The target is a bacterial four helix bundle protein.

Target sequence: MATESPCTTQPCINRLVRKCSVRAARIRFLPRAFPAYRWGVSAYEDLDAFKACHELTLAVHRVAEKLEERDTTLSGYLWAAALCASSRIARGSGFRNRRMFAACVDRTLAALAEISYYLEMGYAMGLISKEERQELESLGGRALFYSMKLVMSLAGGSPNEPA

Starting nanobody, numbered sequentially along the chain: EVQLQESGGGLVQAGGSLRLSCAASGSISSILNGGWYRQAPGKQREVVAVISSNGETGYVDSVKGRFTISRDNAKNTVYLQMNSLKPEDTAVYYCNVLLFRPPVTSEWGKGTLVTVSS

Predicted structure:
Amino acid sequence: MATESPCTTQPCINRLVRKCSVRAARIRFLPRAFPAYRWGVSAYEDLDAFKACHELTLAVHRVAEKLEERDTTLSGYLWAAALCASSRIARGSGFRNRRMFAACVDRTLAALAEISYYLEMGYAMGLISKEERQELESLGGRALFYSMKLVMSLAGGSPNEPA
Amino acid sequence: EVQLQESGGGLVQAGGSLRLSCAASGSISSILNGGWYRQAPGKQREVVAVISSNGETGYVDSVKGRFTISRDNAKNTVYLQMNSLKPEDTAVYYCNVLLFRPPVTSEWGKGTLVTVSS
Repeated sequence: MATESPCTTQPCINRLVRKCSVRAARIRFLPRAFPAYRWGVSAYEDLDAFKACHELTLAVHRVAEKLEERDTTLSGYLWAAALCASSRIARGSGFRNRRMFAACVDRTLAALAEISYYLEMGYAMGLISKEERQELESLGGRALFYSMKLVMSLAGGSPNEPA
Repeated sequence: EVQLQESGGGLVQAGGSLRLSCAASGSISSILNGGWYRQAPGKQREVVAVISSNGETGYVDSVKGRFTISRDNAKNTVYLQMNSLKPEDTAVYYCNVLLFRPPVTSEWGKGTLVTVSS
């Protein structure tokens, strides 16, 4: 089966949105339903699913950095999947359509499954310690829980099918 | 080896209650996440309720306020208290647990039938 790229985040452009401060007393509305505001919207940062995935992503990064010297390929796949887990939620929150948002969170769920697989491989190959694996699996479980809860909220959940 | 034992299903009148149990046994350290799913005849299996390792819960809208998922970590068991049952709740209910053994595995129960008669 063709594996799509680990994450379809191309082009990934970090745009610094300049914070525009306008005195509310002079303008009763911010004229700006800014497109830039959506890019920096803290709304996804407030989602429990994003917070859990972000925490996982940071923890994976620390392990992936150590792993890179021993297995560049596994490190790259692991890190890409971790980025995808968080970034799909951020991307999805930019859609006004709940169905499109839910589809993006489905990509988060897929990335979490990939992370679990890569952790199993790293542990089996003696590249990731039992303690590291246990910590990352715990964070992954929380990320999975909140991501599933978000999907349930957006579209009414579908069960995961057994492999 | 891990075994899941589901119990508590059966026939009940509308408005009644049932408590489902899903006990994990065997070579496991803990349950990370737990959940209950259901499949009505001719329908796809759907999530009903989920519970995290620290006890946080989520429910599908159709059961909010009527169903309560809970867990007993000492017994490695996940429960579903189903109150105010309706005929549309009739389905085979499946327990799903994310187990830390190691490794982490997703395990499904065999299912328990809940029939709600009007």

All structures and binding effects here are predictions, drawn from assessing computer-generated interfaces rather than from measurement.

The first step changes the binder's E to T at position 56 and L to A at position 98. E56, in CDR2, lies against target F145 and Y146 and hydrogen-bonds to Y146, while L98, in CDR3, grazes target G141 and L144. The predicted effect is negative, and the starting design remains the running best. No reliable pose emerges; threonine may be too short to replace glutamate's bond.

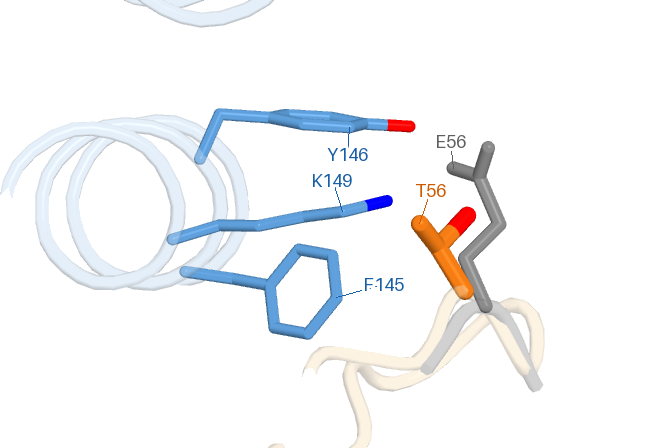
E to T at position 56, overlaid on the earlier pose by F145, Y146 and K149, with the old side chain gray, the new orange and target residues blue. Dashes in these pictures mark polar contacts in a single prediction; the discussion ignores those that don't recur across predictions.

Next come E to R at position 56, the partner of target Y146, and V to D at position 104, a CDR3 site resting on target E137. The predicted effect is strongly negative. The pose is uncertain, but arginine reverses the charge at 56, and aspartate could repel E137.

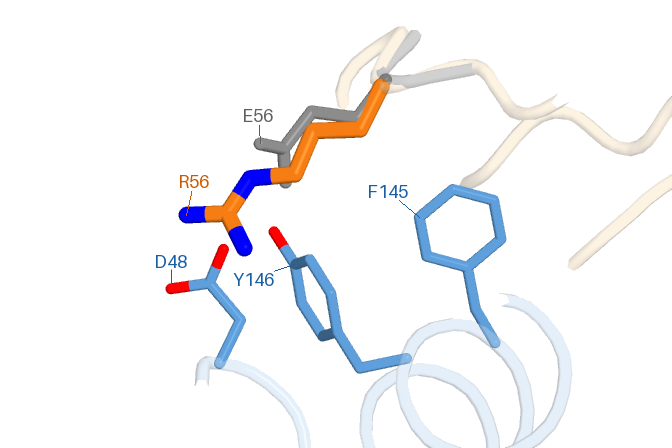
E to R at position 56, overlaid near target D48, F145 and Y146.

Step three combines P to R at position 102, which has no lasting target contact, with V to P at position 104, beside target E137. A large negative effect is predicted, with no dependable placement. Moving a proline along CDR3 may reshape the loop.

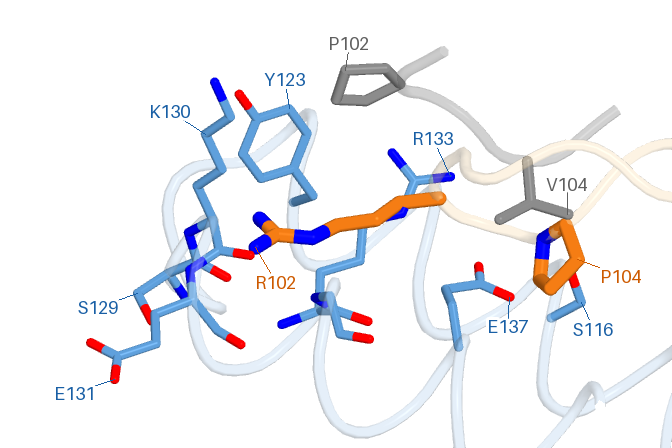
The edits at 102 and 104, overlaid near target S116, R133 and E137.

Step four makes S to Y at position 53, a CDR2 site without a regular partner, and L to V at position 98, lightly touching target G141 and L144. The predicted effect is sharply negative. With the pose unresolved, crowding by tyrosine and valine's shorter reach are only possibilities.

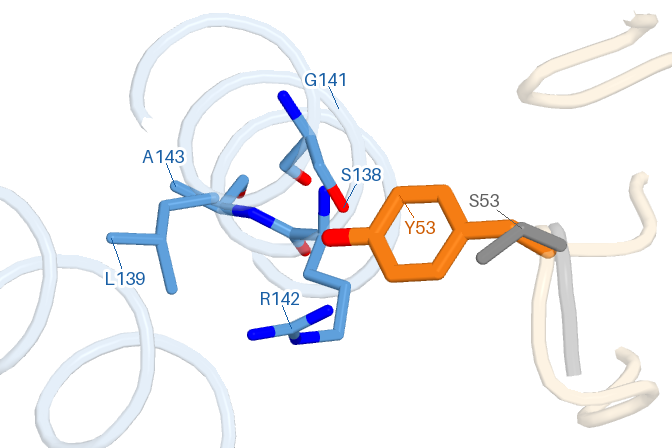
S to Y at position 53, overlaid near target G141 and R142.

Step five introduces L to Y at position 98 and F to Y at position 100. L98 skims target G141 and L144, and F100 has no consistent contact. Again the predicted effect is strongly negative, and the binder cannot be placed reliably. The added bulk or hydroxyls may fit poorly.

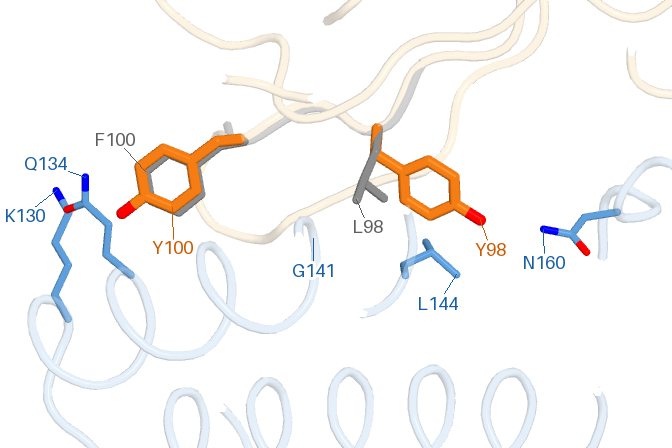
The tyrosines at 98 and 100, overlaid near target Q134, G141 and L144.

Step six pairs L to D at position 32, in CDR1, with Y to V at position 59, in CDR2. The old residues brush target E137 and M152, respectively. The predicted effect is positive, and both edits enter the running best. D32 keeps no regular contact and V59 still grazes M152, but the pose shifts and binder F100 settles against target L112, I115 and S116. Burying that ring probably explains the gain, though neither edit is isolated.

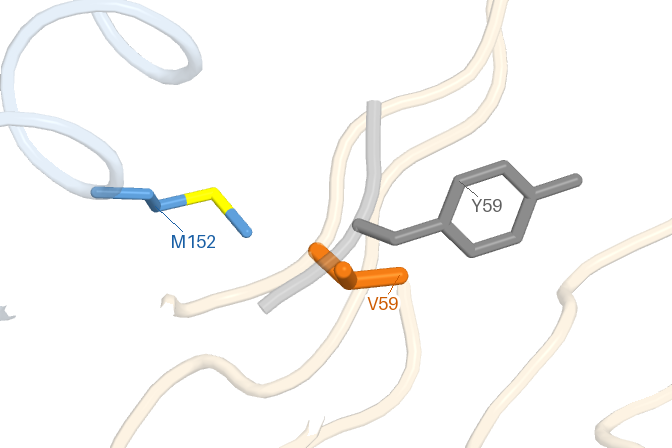
Y to V at position 59, with target M152.

Step seven tries S to H at position 52, which rests on target F145, and T to R at position 57, whose backbone hydrogen-bonds to target K149. This has a large negative predicted effect and leaves the pose in doubt. Histidine may crowd F145, and arginine may bring positive charge too near K149.

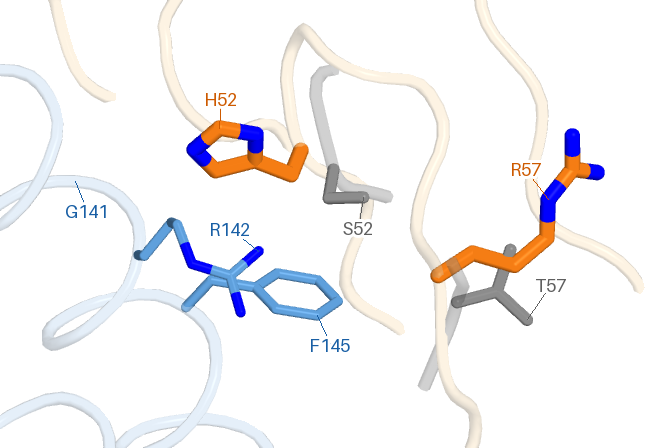
The edits at 52 and 57, with target G141, R142 and F145.

In step eight, E to G at position 56 accompanies F to L at position 100. E56 contacts target F145 and Y146, and F100 lies among target L112, I115, S116, E137 and G140. The predicted effect is heavily negative, with no trustworthy pose. Glycine has no side chain to offer Y146, and leucine may fill less space than the ring.

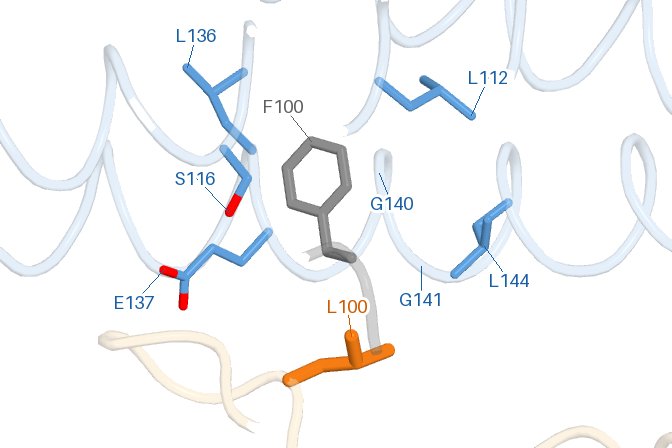
F to L at position 100, overlaid near target L112, S116 and G140.

Step nine makes F to R at position 100, in that same site, and R to Q at position 101, which skims target S116 and E120. The prediction is a strongly negative effect, without a settled pose. A charged group probably suits the surface around target L112 and I115 poorly.

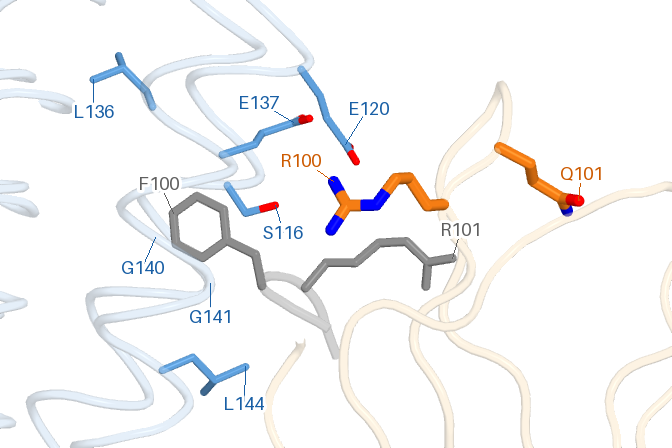
The edits at 100 and 101, overlaid near target S116, E120 and E137.

Step ten joins L to E at position 98 with F to R at position 100. L98 now rests on target L144 and M148, and F100 on the patch around L112. The predicted effect is large and negative. No clear pose results, plausibly because burying charges in place of hydrophobic side chains is costly.

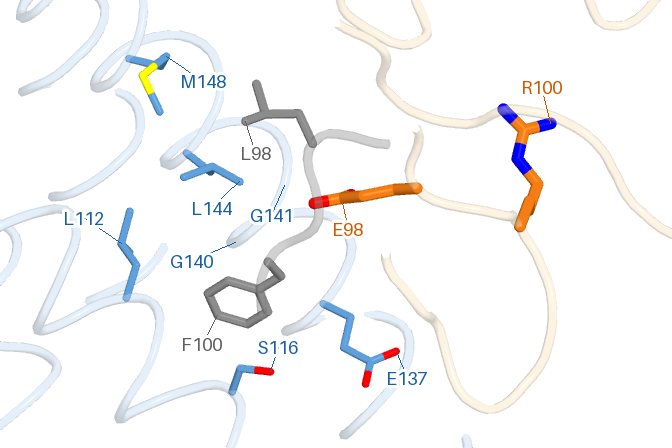
The edits at 98 and 100, overlaid near target L112, L144 and M148.

Step eleven brings T to V at position 57, backbone-bonded to target K149, and L to I at position 99, just touching target L144. The predicted effect is sharply negative and the pose uncertain. The contacts do not explain this, since valine retains the backbone groups and isoleucine remains hydrophobic.

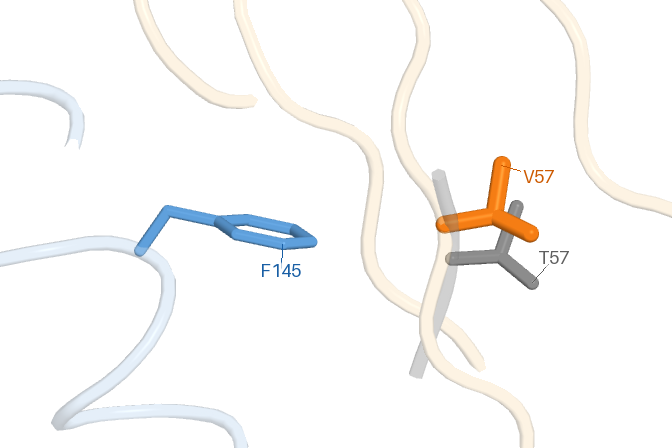
T to V at position 57, with target F145.

Step twelve combines P to R at position 102, now against target A113, with V to I at position 104, now without a stable contact. A positive effect is predicted, and the running best takes both edits. Neither new side chain holds a target contact, but binder F100 gains a backbone hydrogen bond to target S116, suggesting a better-seated loop. R102 is thus tolerated here, although step three had a different partner edit and background.

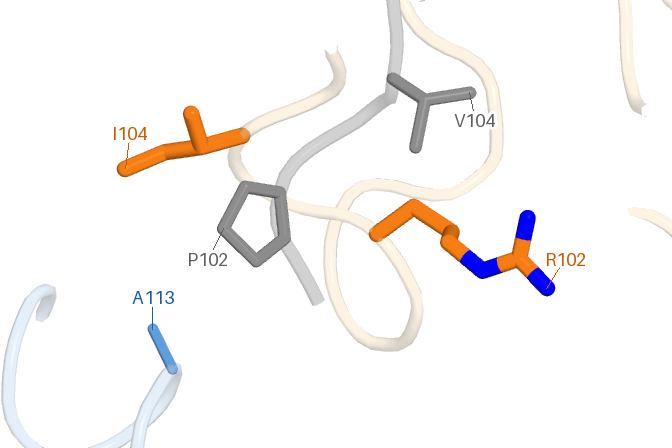
The edits at 102 and 104, with target A113.

Step thirteen makes N to M at position 33 and F to S at position 100. N33, in CDR1, hydrogen-bonds to the backbone of target G141, while F100 bonds to target S116 and contacts E137, G140, G141 and L144. The predicted effect is strongly negative, with no credible pose. Methionine cannot reproduce the amide's bond, and serine probably leaves the ring's site empty.

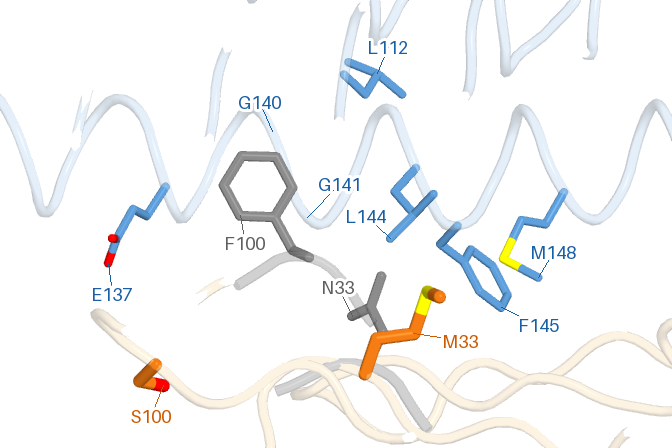
The edits at 33 and 100, overlaid near target L112, G141 and F145.

Step fourteen makes V to Y at position 59, which grazes target M152, and L to S at position 99, now against target M148. Here the predicted effect is positive, and both edits join the running best. The restored Y59 still only brushes M152, and S99 skims target L144. Binder R101 gains a salt bridge with target E137, which may outweigh its new proximity to the like-charged target R133.

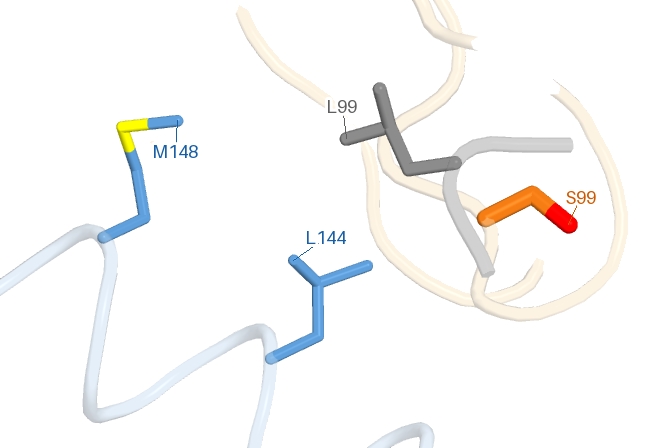
L to S at position 99, with target L144 and M148.

Step fifteen pairs E to D at position 56, against target F145 and Y146, with L to K at position 98, against target L144 and M148. The predicted effect is heavily negative. D56 keeps F145 and the hydrogen bond but no longer lies against Y146, and K98 retains only M148. Thinner packing and a charge on a hydrophobic patch are likely costs.

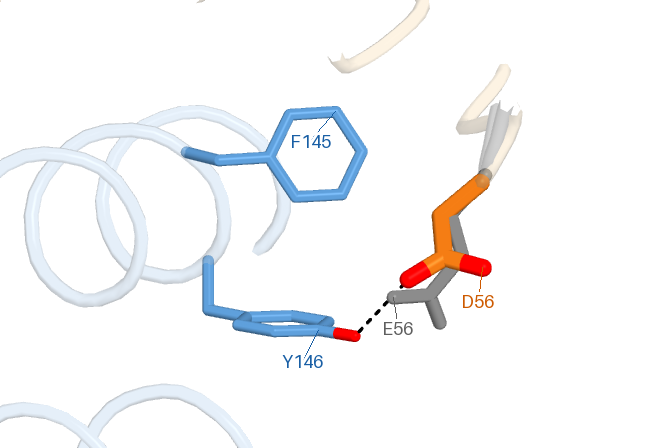
E to D at position 56, with target F145 and Y146.

Step sixteen takes L to K at position 98, on target L144 and M148, with P to G at position 103, which has no regular contact. A large negative effect is predicted. The pose shifts, leaving K98 only glancing contacts. Binder R101, R102 and G103 form backbone bonds to target S116, but binder F100 loses its own bond and target L119, and binder V60 leaves target M152. The new polar contacts apparently cannot repay the lost packing.

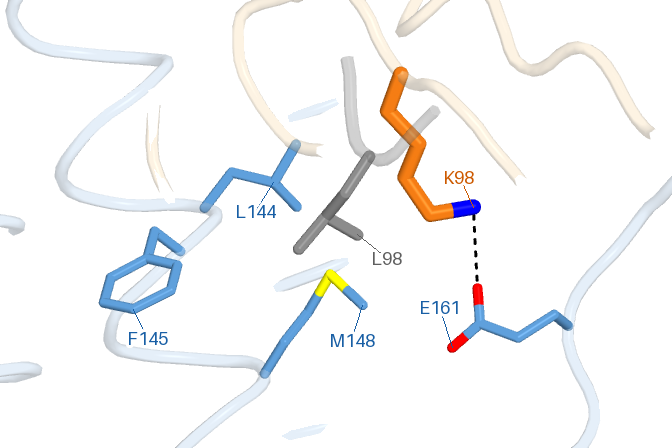
L to K at position 98, with target L144, F145 and M148.

Step seventeen makes N to Y at position 33 and E to D at position 56. Both old residues touch target F145, and they hydrogen-bond to target G141 and Y146, respectively. The predicted effect is strongly negative. In a shifted pose, Y33 bonds to target D106 and contacts L109, M148, V151 and M152, while D56 meets target L144. Binder V60, L98 and F100 lose target M152, L144 and L119, respectively, so the tyrosine's contacts seem to come at the wider interface's expense.

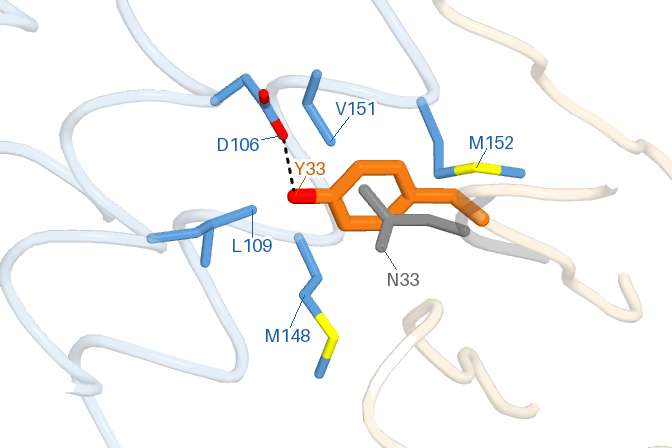
N to Y at position 33, with the old binder overlaid on the new pose near target D106, L109 and M152.

The best design overall comes from step fourteen, with a confidently modelled interface and a large positive predicted effect relative to the start. It carries L to D at position 32, L to S at position 99, P to R at position 102 and V to I at position 104.

Final sequence: EVQLQESGGGLVQAGGSLRLSCAASGSISSIDNGGWYRQAPGKQREVVAVISSNGETGYVDSVKGRFTISRDNAKNTVYLQMNSLKPEDTAVYYCNVLSFRRPITSEWGKGTLVTVSS

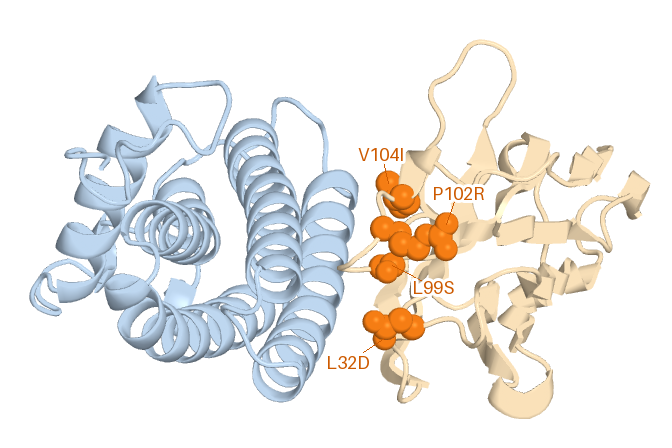
The final complex, with the target pale blue, the binder pale orange and side chains that differ from the start as orange spheres.

Against this helical surface, the predictions favor hydrophobic packing supported by well-placed polar groups. In CDR3, keep F100 against target L112, I115 and L119 with its backbone bonded to S116, L98 on target L144 and M148, and a positive R101 toward target E137. Keep the amide of N33 for the target G141 backbone, the full-length E56 for target Y146, and T57, whose backbone meets target K149. Compact V50 and S52 cover target F145, while V47, V50 and V60 supply nonpolar contact with target M152.

The predictions disfavor charge at binder positions 98 and 100, extra bulk at 33 and 52, and replacing E56 or F100, although every edit came paired and individual blame remains uncertain. The gains accompany edits at the interface's margins, which appear to help existing CDR3 residues sit better on the target.